# Side chains at the interface of a YjcQ minibinder

A tyrosine on a helix of the YjcQ protein offers a binder both an aromatic ring and a polar hydroxyl, amid a mix of oily and polar neighbors. Here a 67-residue minibinder meets that site mainly with its second and third helices.

Target sequence: MAKDDYPVIVYQILAYLYNCLKKDIAVDTTYLVAQGKLFTISSTYWRFVMYNLLTEGYIDGITLSKVWGEKYPLVEGLENIGITPAGIQYLTDNSFIKKATDLLKDTKSIIPFI

Starting binder: SSEILRMLDRMEAETDHDVIKGIIEIIKDLARAILREVESPKLKRILMGMVRQIAENIRRMMEAEAQ

Predicted complex (target, then binder):
Amino acid sequence: MAKDDYPVIVYQILAYLYNCLKKDIAVDTTYLVAQGKLFTISSTYWRFVMYNLLTEGYIDGITLSKVWGEKYPLVEGLENIGITPAGIQYLTDNSFIKKATDLLKDTKSIIPFI
Amino acid sequence: SSEILRMLDRMEAETDHDVIKGIIEIIKDLARAILREVESPKLKRILMGMVRQIAENIRRMMEAEAQ
Repeated sequence: MAKDDYPVIVYQILAYLYNCLKKDIAVDTTYLVAQGKLFTISSTYWRFVMYNLLTEGYIDGITLSKVWGEKYPLVEGLENIGITPAGIQYLTDNSFIKKATDLLKDTKSIIPFI
Repeated sequence: SSEILRMLDRMEAETDHDVIKGIIEIIKDLARAILREVESPKLKRILMGMVRQIAENIRRMMEAEAQ
């Protein structure tokens, strides 16, 4: 497991957002940007992560804007980002562990994704 | 308790930063749940490997904040 693997990045984003929600702390986007406090990843990879978190329903509040020549849409309104109940459930032990266990039964390798 | 949980406890004690403490608490809960709920030794090692990598990332963030 590497420092910038998808499950690591996803958990760090969701854990930060959940802590902000629980403690009524305003989101500081310097934690969440591609080269920010939580991680340093490429802008393309970051847009991939945000796209999947939004489309899987784990976050809300951001909007996606298609731009010519970009593989993944631009992210707008990052300051409005929030975690959803589905994101909280994914973050907690019941949802993540259950999905990883099911994948182990069905594959020769474990891919701890959504 | 596991080596990873002891490391996370030390990290939590070393910082006064509310955001960092909160993230450590969430990851400790995940680590405890993995150790409690996961029966497969292979799956447990993979999932605890993820927890270790997150803890190392948080350690690097703590060191950067101290600079």

All structures here are computed, and every effect on binding is a prediction that no experiment has checked.

## N57Q

How does N57Q compare with the starting design? It probably underperforms it by a wide margin. In helix 3, the binder's N57 hydrogen bonds to target Q12 and the backbone of target K3. With glutamine, the binder cannot be placed reliably. The amide is the same, so one extra carbon may push it past its partners.

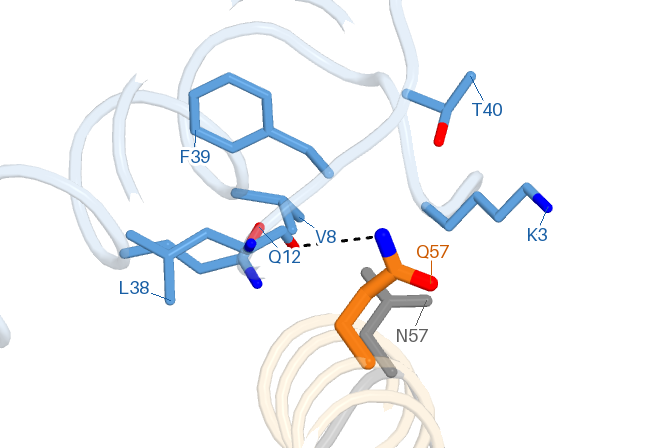
N57Q, with the old side chain gray, the new one orange, and target residues including K3, V8 and Q12 blue. Here and below, any dashes link polar atoms that lie close in one sampled model; the text counts only contacts that most of the models share.

## M50I

Would I regret ordering M50I? Probably; predicted binding gets worse. Both side chains rest against target M1, P7 and F96 from helix 3, so the contacts do not explain the loss. Branched isoleucine may adapt to this patch less well than flexible methionine.

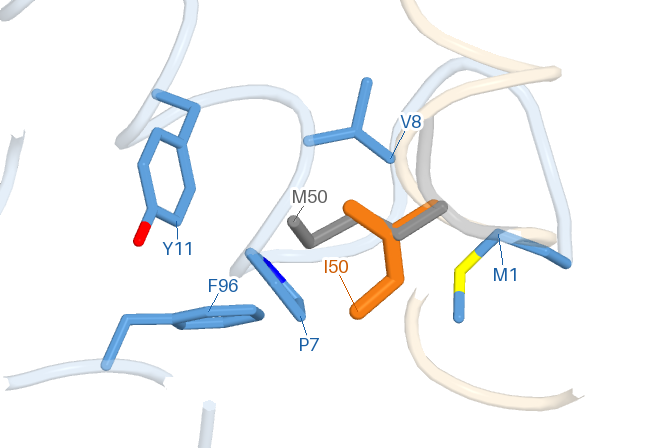
M50I beside target M1, P7 and F96.

## I23R

Does binding rise after I23R? No, it is predicted to fall sharply. In helix 2, the binder's I23 lies against target A15 and Y16, whereas the arginine variant has no dependable modeled placement. Burying a charge against these largely nonpolar side chains is likely costly.

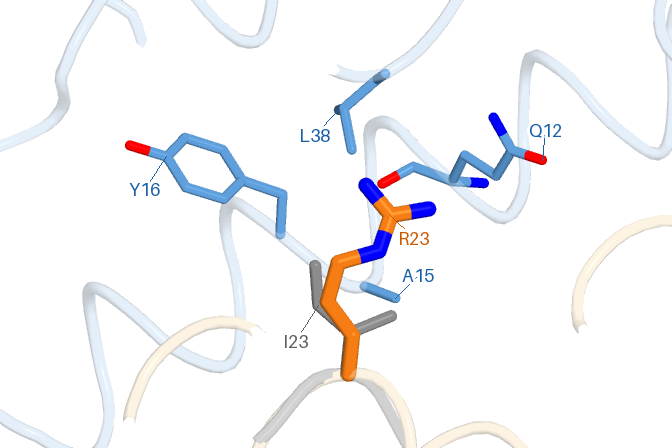
I23R, laid onto the earlier design's pose, near target Q12, A15 and Y16.

## G22A

How does G22A fare against the best design so far? It probably does far worse. The binder's G22, in helix 2, only grazes target N19 and K23, and alanine leaves the docking uncertain. Even a methyl group may keep the helix from approaching closely enough.

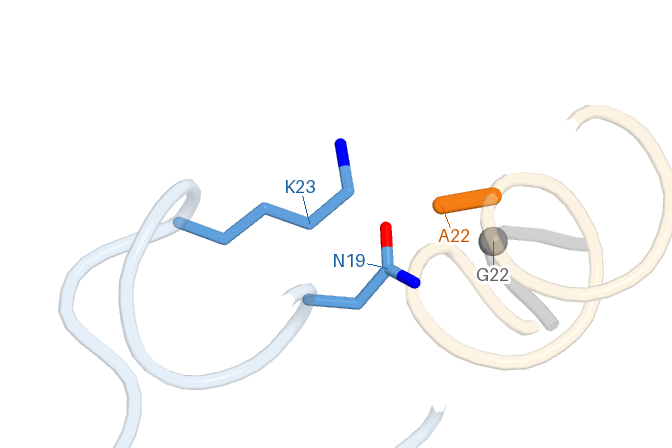
G22A with target N19 and K23.

## E65L

Is E65L an order I would regret? Probably; modeled binding weakens. Near the end of helix 3, the binder's E65 forms a salt bridge with target K37. Leucine still touches that lysine but cannot pair with its charge, which plausibly accounts for the loss.

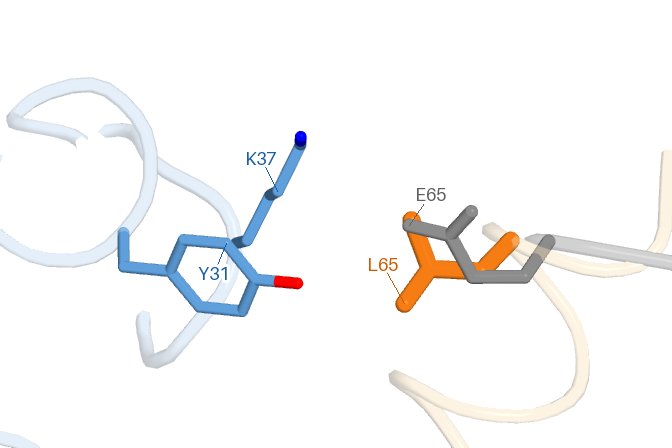
E65L beside target Y31 and K37.

## I54L

Does I54L strengthen binding? No, predicted binding falls. Either residue sits against target V8, Y11 and Q12 from helix 3. Moving the branch may shift the fit, since binder N57 loses its packing against target K3 and binder R60 comes near that same positive charge.

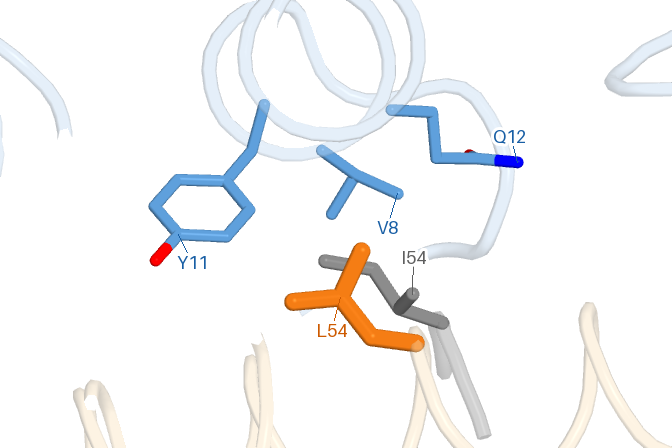
I54L among target V8, Y11 and Q12.

## K42F

How does K42F measure up to the best design so far? It probably falls far short. In helix 3, the binder's K42 only brushes target K108, while phenylalanine reaches target I114. Meanwhile binder I23 loses target A15 and binder I54 loses target Q12, suggesting that a peripheral contact comes at the expense of central ones.

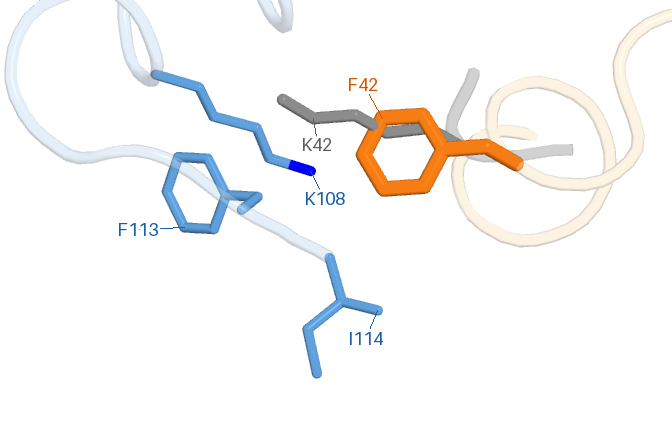
K42F near target K108, F113 and I114.

## I23M

Would ordering I23M be cause for regret? No, it improves predicted binding. Methionine keeps isoleucine's contacts with target A15 and Y16, and its unbranched chain may let helix 2 settle differently. Binder V19 trades target Y31 for N19 and C20, and binder D18 meets target K23, although binder H17 loses its hydrogen bond to target Y31. I23M is carried forward.

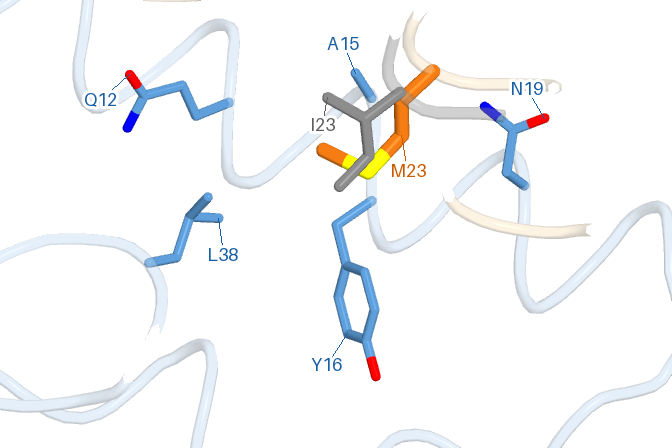
I23M with target A15, Y16 and N19.

## R60A

Does binding rise after R60A? No, it is expected to stay about flat. In helix 3, the binder's R60 hydrogen bonds to target T40 but sits near the like charge of target K3. Alanine makes no lasting contact, so the lost bond and relieved repulsion may cancel. The edit is not kept.

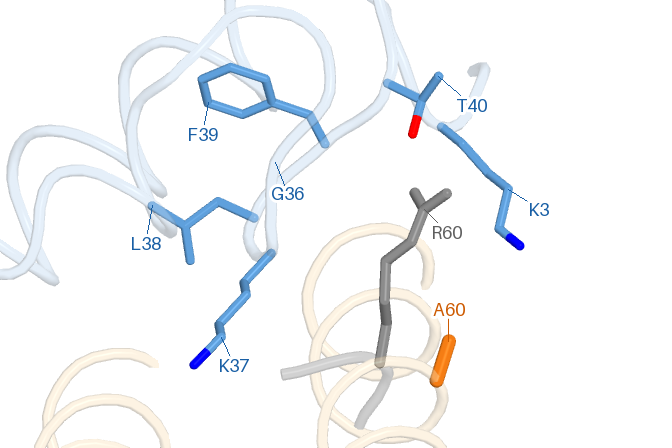
R60A near target K3 and T40.

## I26P

How does I26P compare with the best design so far? It probably performs much worse. The binder's I26 nestles against target Y11 and Y18, whereas proline hardly reaches target A15. Proline also lacks the backbone NH that helices rely on, so it may distort helix 2.

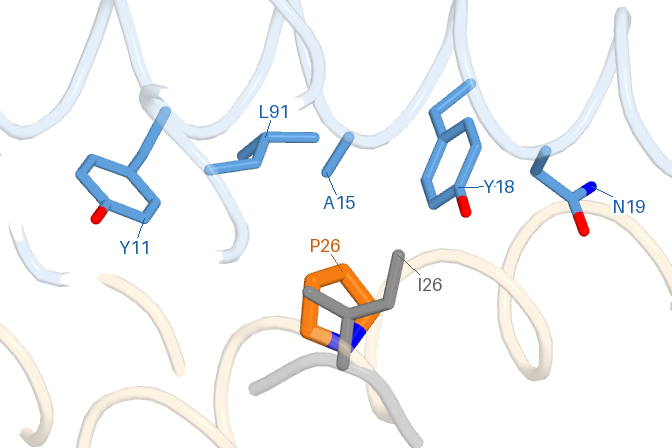
I26P beside target Y11, A15 and Y18.

## M23W

Would I regret ordering M23W? Probably; computed binding gets far worse. The binder's M23 fits against target A15 and Y16, but with tryptophan no trustworthy complex emerges. The rigid double ring is presumably too bulky for this space.

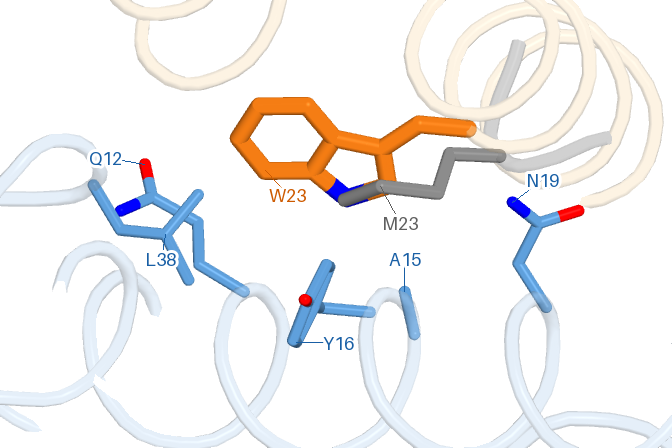
M23W with target Q12, A15 and Y16.

## L47S

Does L47S increase binding? No, the prediction stays roughly level. In helix 3, the binder's L47 only skims target I97, A100 and T101, and serine holds no consistent contact. There seems to be little interface to lose here. The design keeps leucine.

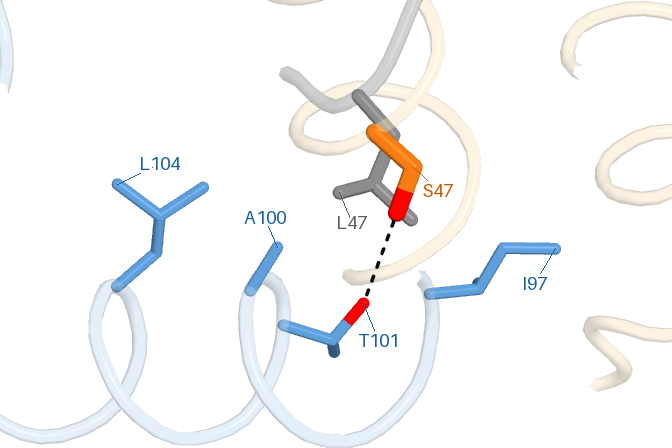
L47S near target I97, A100 and T101.

## D18P

How does D18P fare against the best design so far? It probably outperforms it. The binder's D18 leans on target K23, while proline meets target I25, a suitable nonpolar partner for its ring. This position lies at the start of helix 2, where proline's rigidity may steady the backbone. D18P is carried forward with I23M.

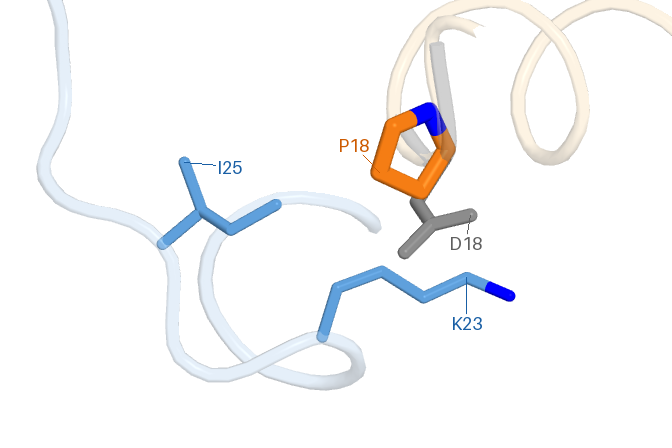
D18P beside target K23 and I25.

## I26N

Is I26N an order I would regret? No, modeled binding improves. The binder's isoleucine rests on target Y11 and Y18. Asparagine instead makes a backbone hydrogen bond with target Y11 and another hydrogen bond to target N19. A small amide apparently suits these polar groups better than a hydrocarbon does. I26N joins the retained edits.

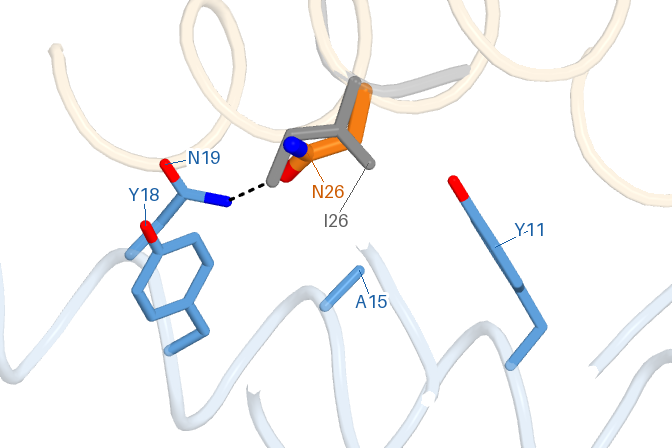
I26N with target Y11, Y18 and N19.

## M23L

Does binding rise after M23L? No, it is predicted to drop steeply. Leucine touches target A15 and Y16 just as methionine does, and binder I27 even gains target Y11, so the contacts leave the drop unexplained. Taken with isoleucine, arginine and tryptophan, the result suggests a preference for a slender, uncharged chain.

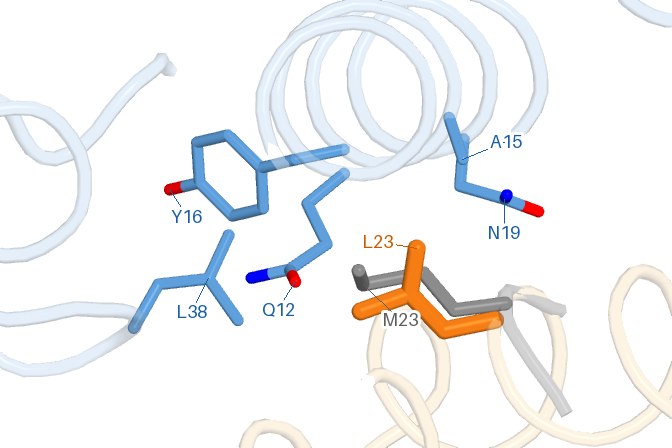
M23L beside target A15, Y16 and L38.

## G22E

How does G22E measure up to the best design so far? It probably underperforms it badly. The binder's glycine scarcely meets target N19, while glutamate presses against it and forms a salt bridge with target K23. The added contacts do not explain the loss, but alanine also fares poorly, so there may be too little room for a side chain.

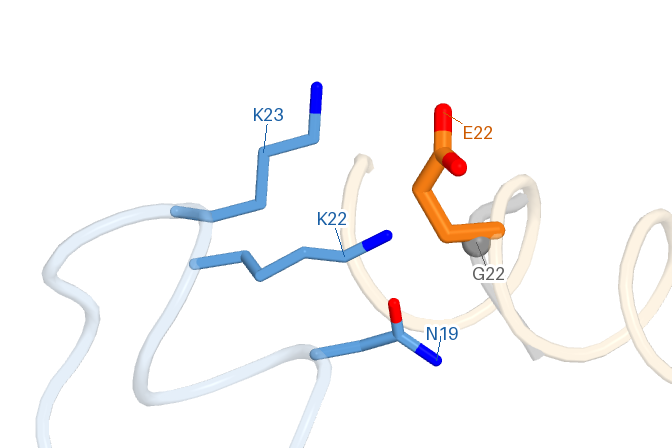
G22E near target N19, K22 and K23.

## V19Y

Would I regret ordering V19Y? Probably; predicted binding is much weaker. Early in helix 2, the binder's V19 tucks among target Y16, N19, C20 and I25. Tyrosine gains a hydrogen bond to target Y31 but gives up target N19 and C20. Its ring may be too large for the recess that valine fills.

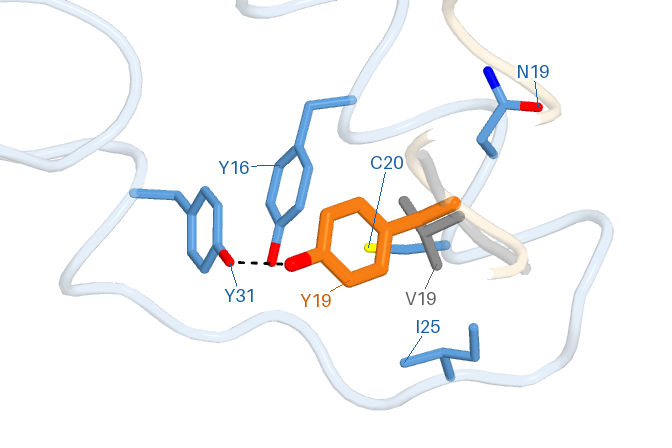
V19Y among target Y16, N19, C20, I25 and Y31.

## E37S

Does E37S strengthen binding? No, computed binding stays about the same. In helix 2, the binder's E37 hydrogen bonds to target N94, whereas serine only grazes target I97. That bond may be worth little because water can replace it. The edit is not kept.

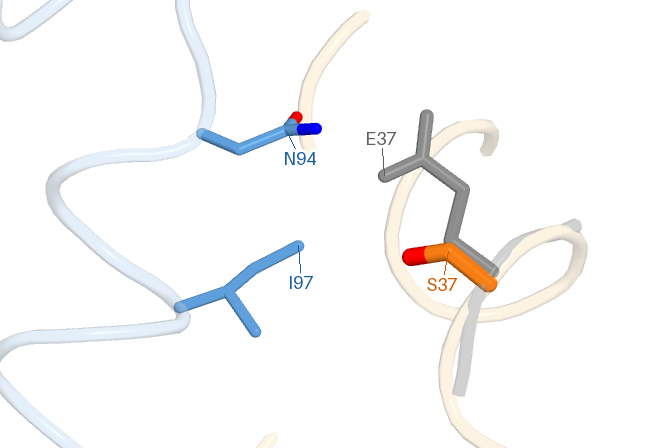
E37S with target N94 and I97.

## I54Q

How does I54Q compare with the best design so far? It probably about matches it. Glutamine keeps isoleucine's contacts with target V8, Y11 and Q12. Binder Q53 gains a hydrogen bond to the backbone of target K3 while binder E65 loses its salt bridge, possibly an even trade. Since leucine does worse here, shape may matter more than oiliness. Isoleucine stays.

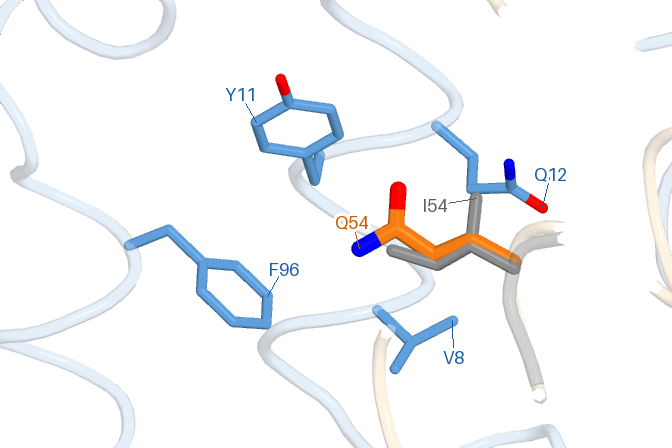
I54Q beside target V8, Y11 and Q12.

## What this target wants

The best design overall combines D18P, I23M and I26N. It is predicted to bind far better than the start, and its interface is modeled with confidence.

Final binder: SSEILRMLDRMEAETDHPVIKGMIENIKDLARAILREVESPKLKRILMGMVRQIAENIRRMMEAEAQ

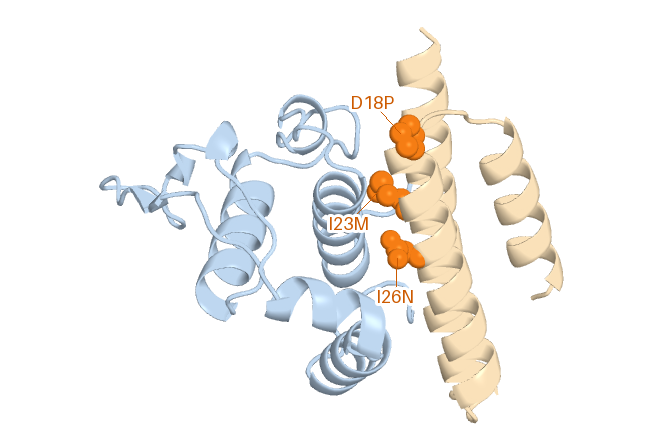
The whole final complex, with the target pale blue, the binder pale orange and side chains that differ from the start as orange spheres.

Along binder helix 2, the predictions favor proline at 18 against target I25, a compact valine at 19, and glycine at 22. They prefer flexible methionine at 23 over target A15 and Y16, and asparagine at 26 to bond with target Y11 and N19. Binder L30 and I34, which are not varied, add nonpolar contact with target Y11, F96 and I97.

Along helix 3, they favor methionine at 50 against target P7 and F96, isoleucine or glutamine at 54, the short amide of asparagine at 57 for target Q12, and glutamate at 65 for target K37. Binder positions 37, 47 and 60 each tolerate the smaller residue tried.

The predictions argue against adding a side chain at binder position 22, against charge, branching or bulk at 23, and against proline in mid-helix at 26. They also disfavor the aromatic rings tried at 19 and 42, leucine at 54 and a longer amide at 57. Across this site, a close match of shape appears to count for more than an added contact.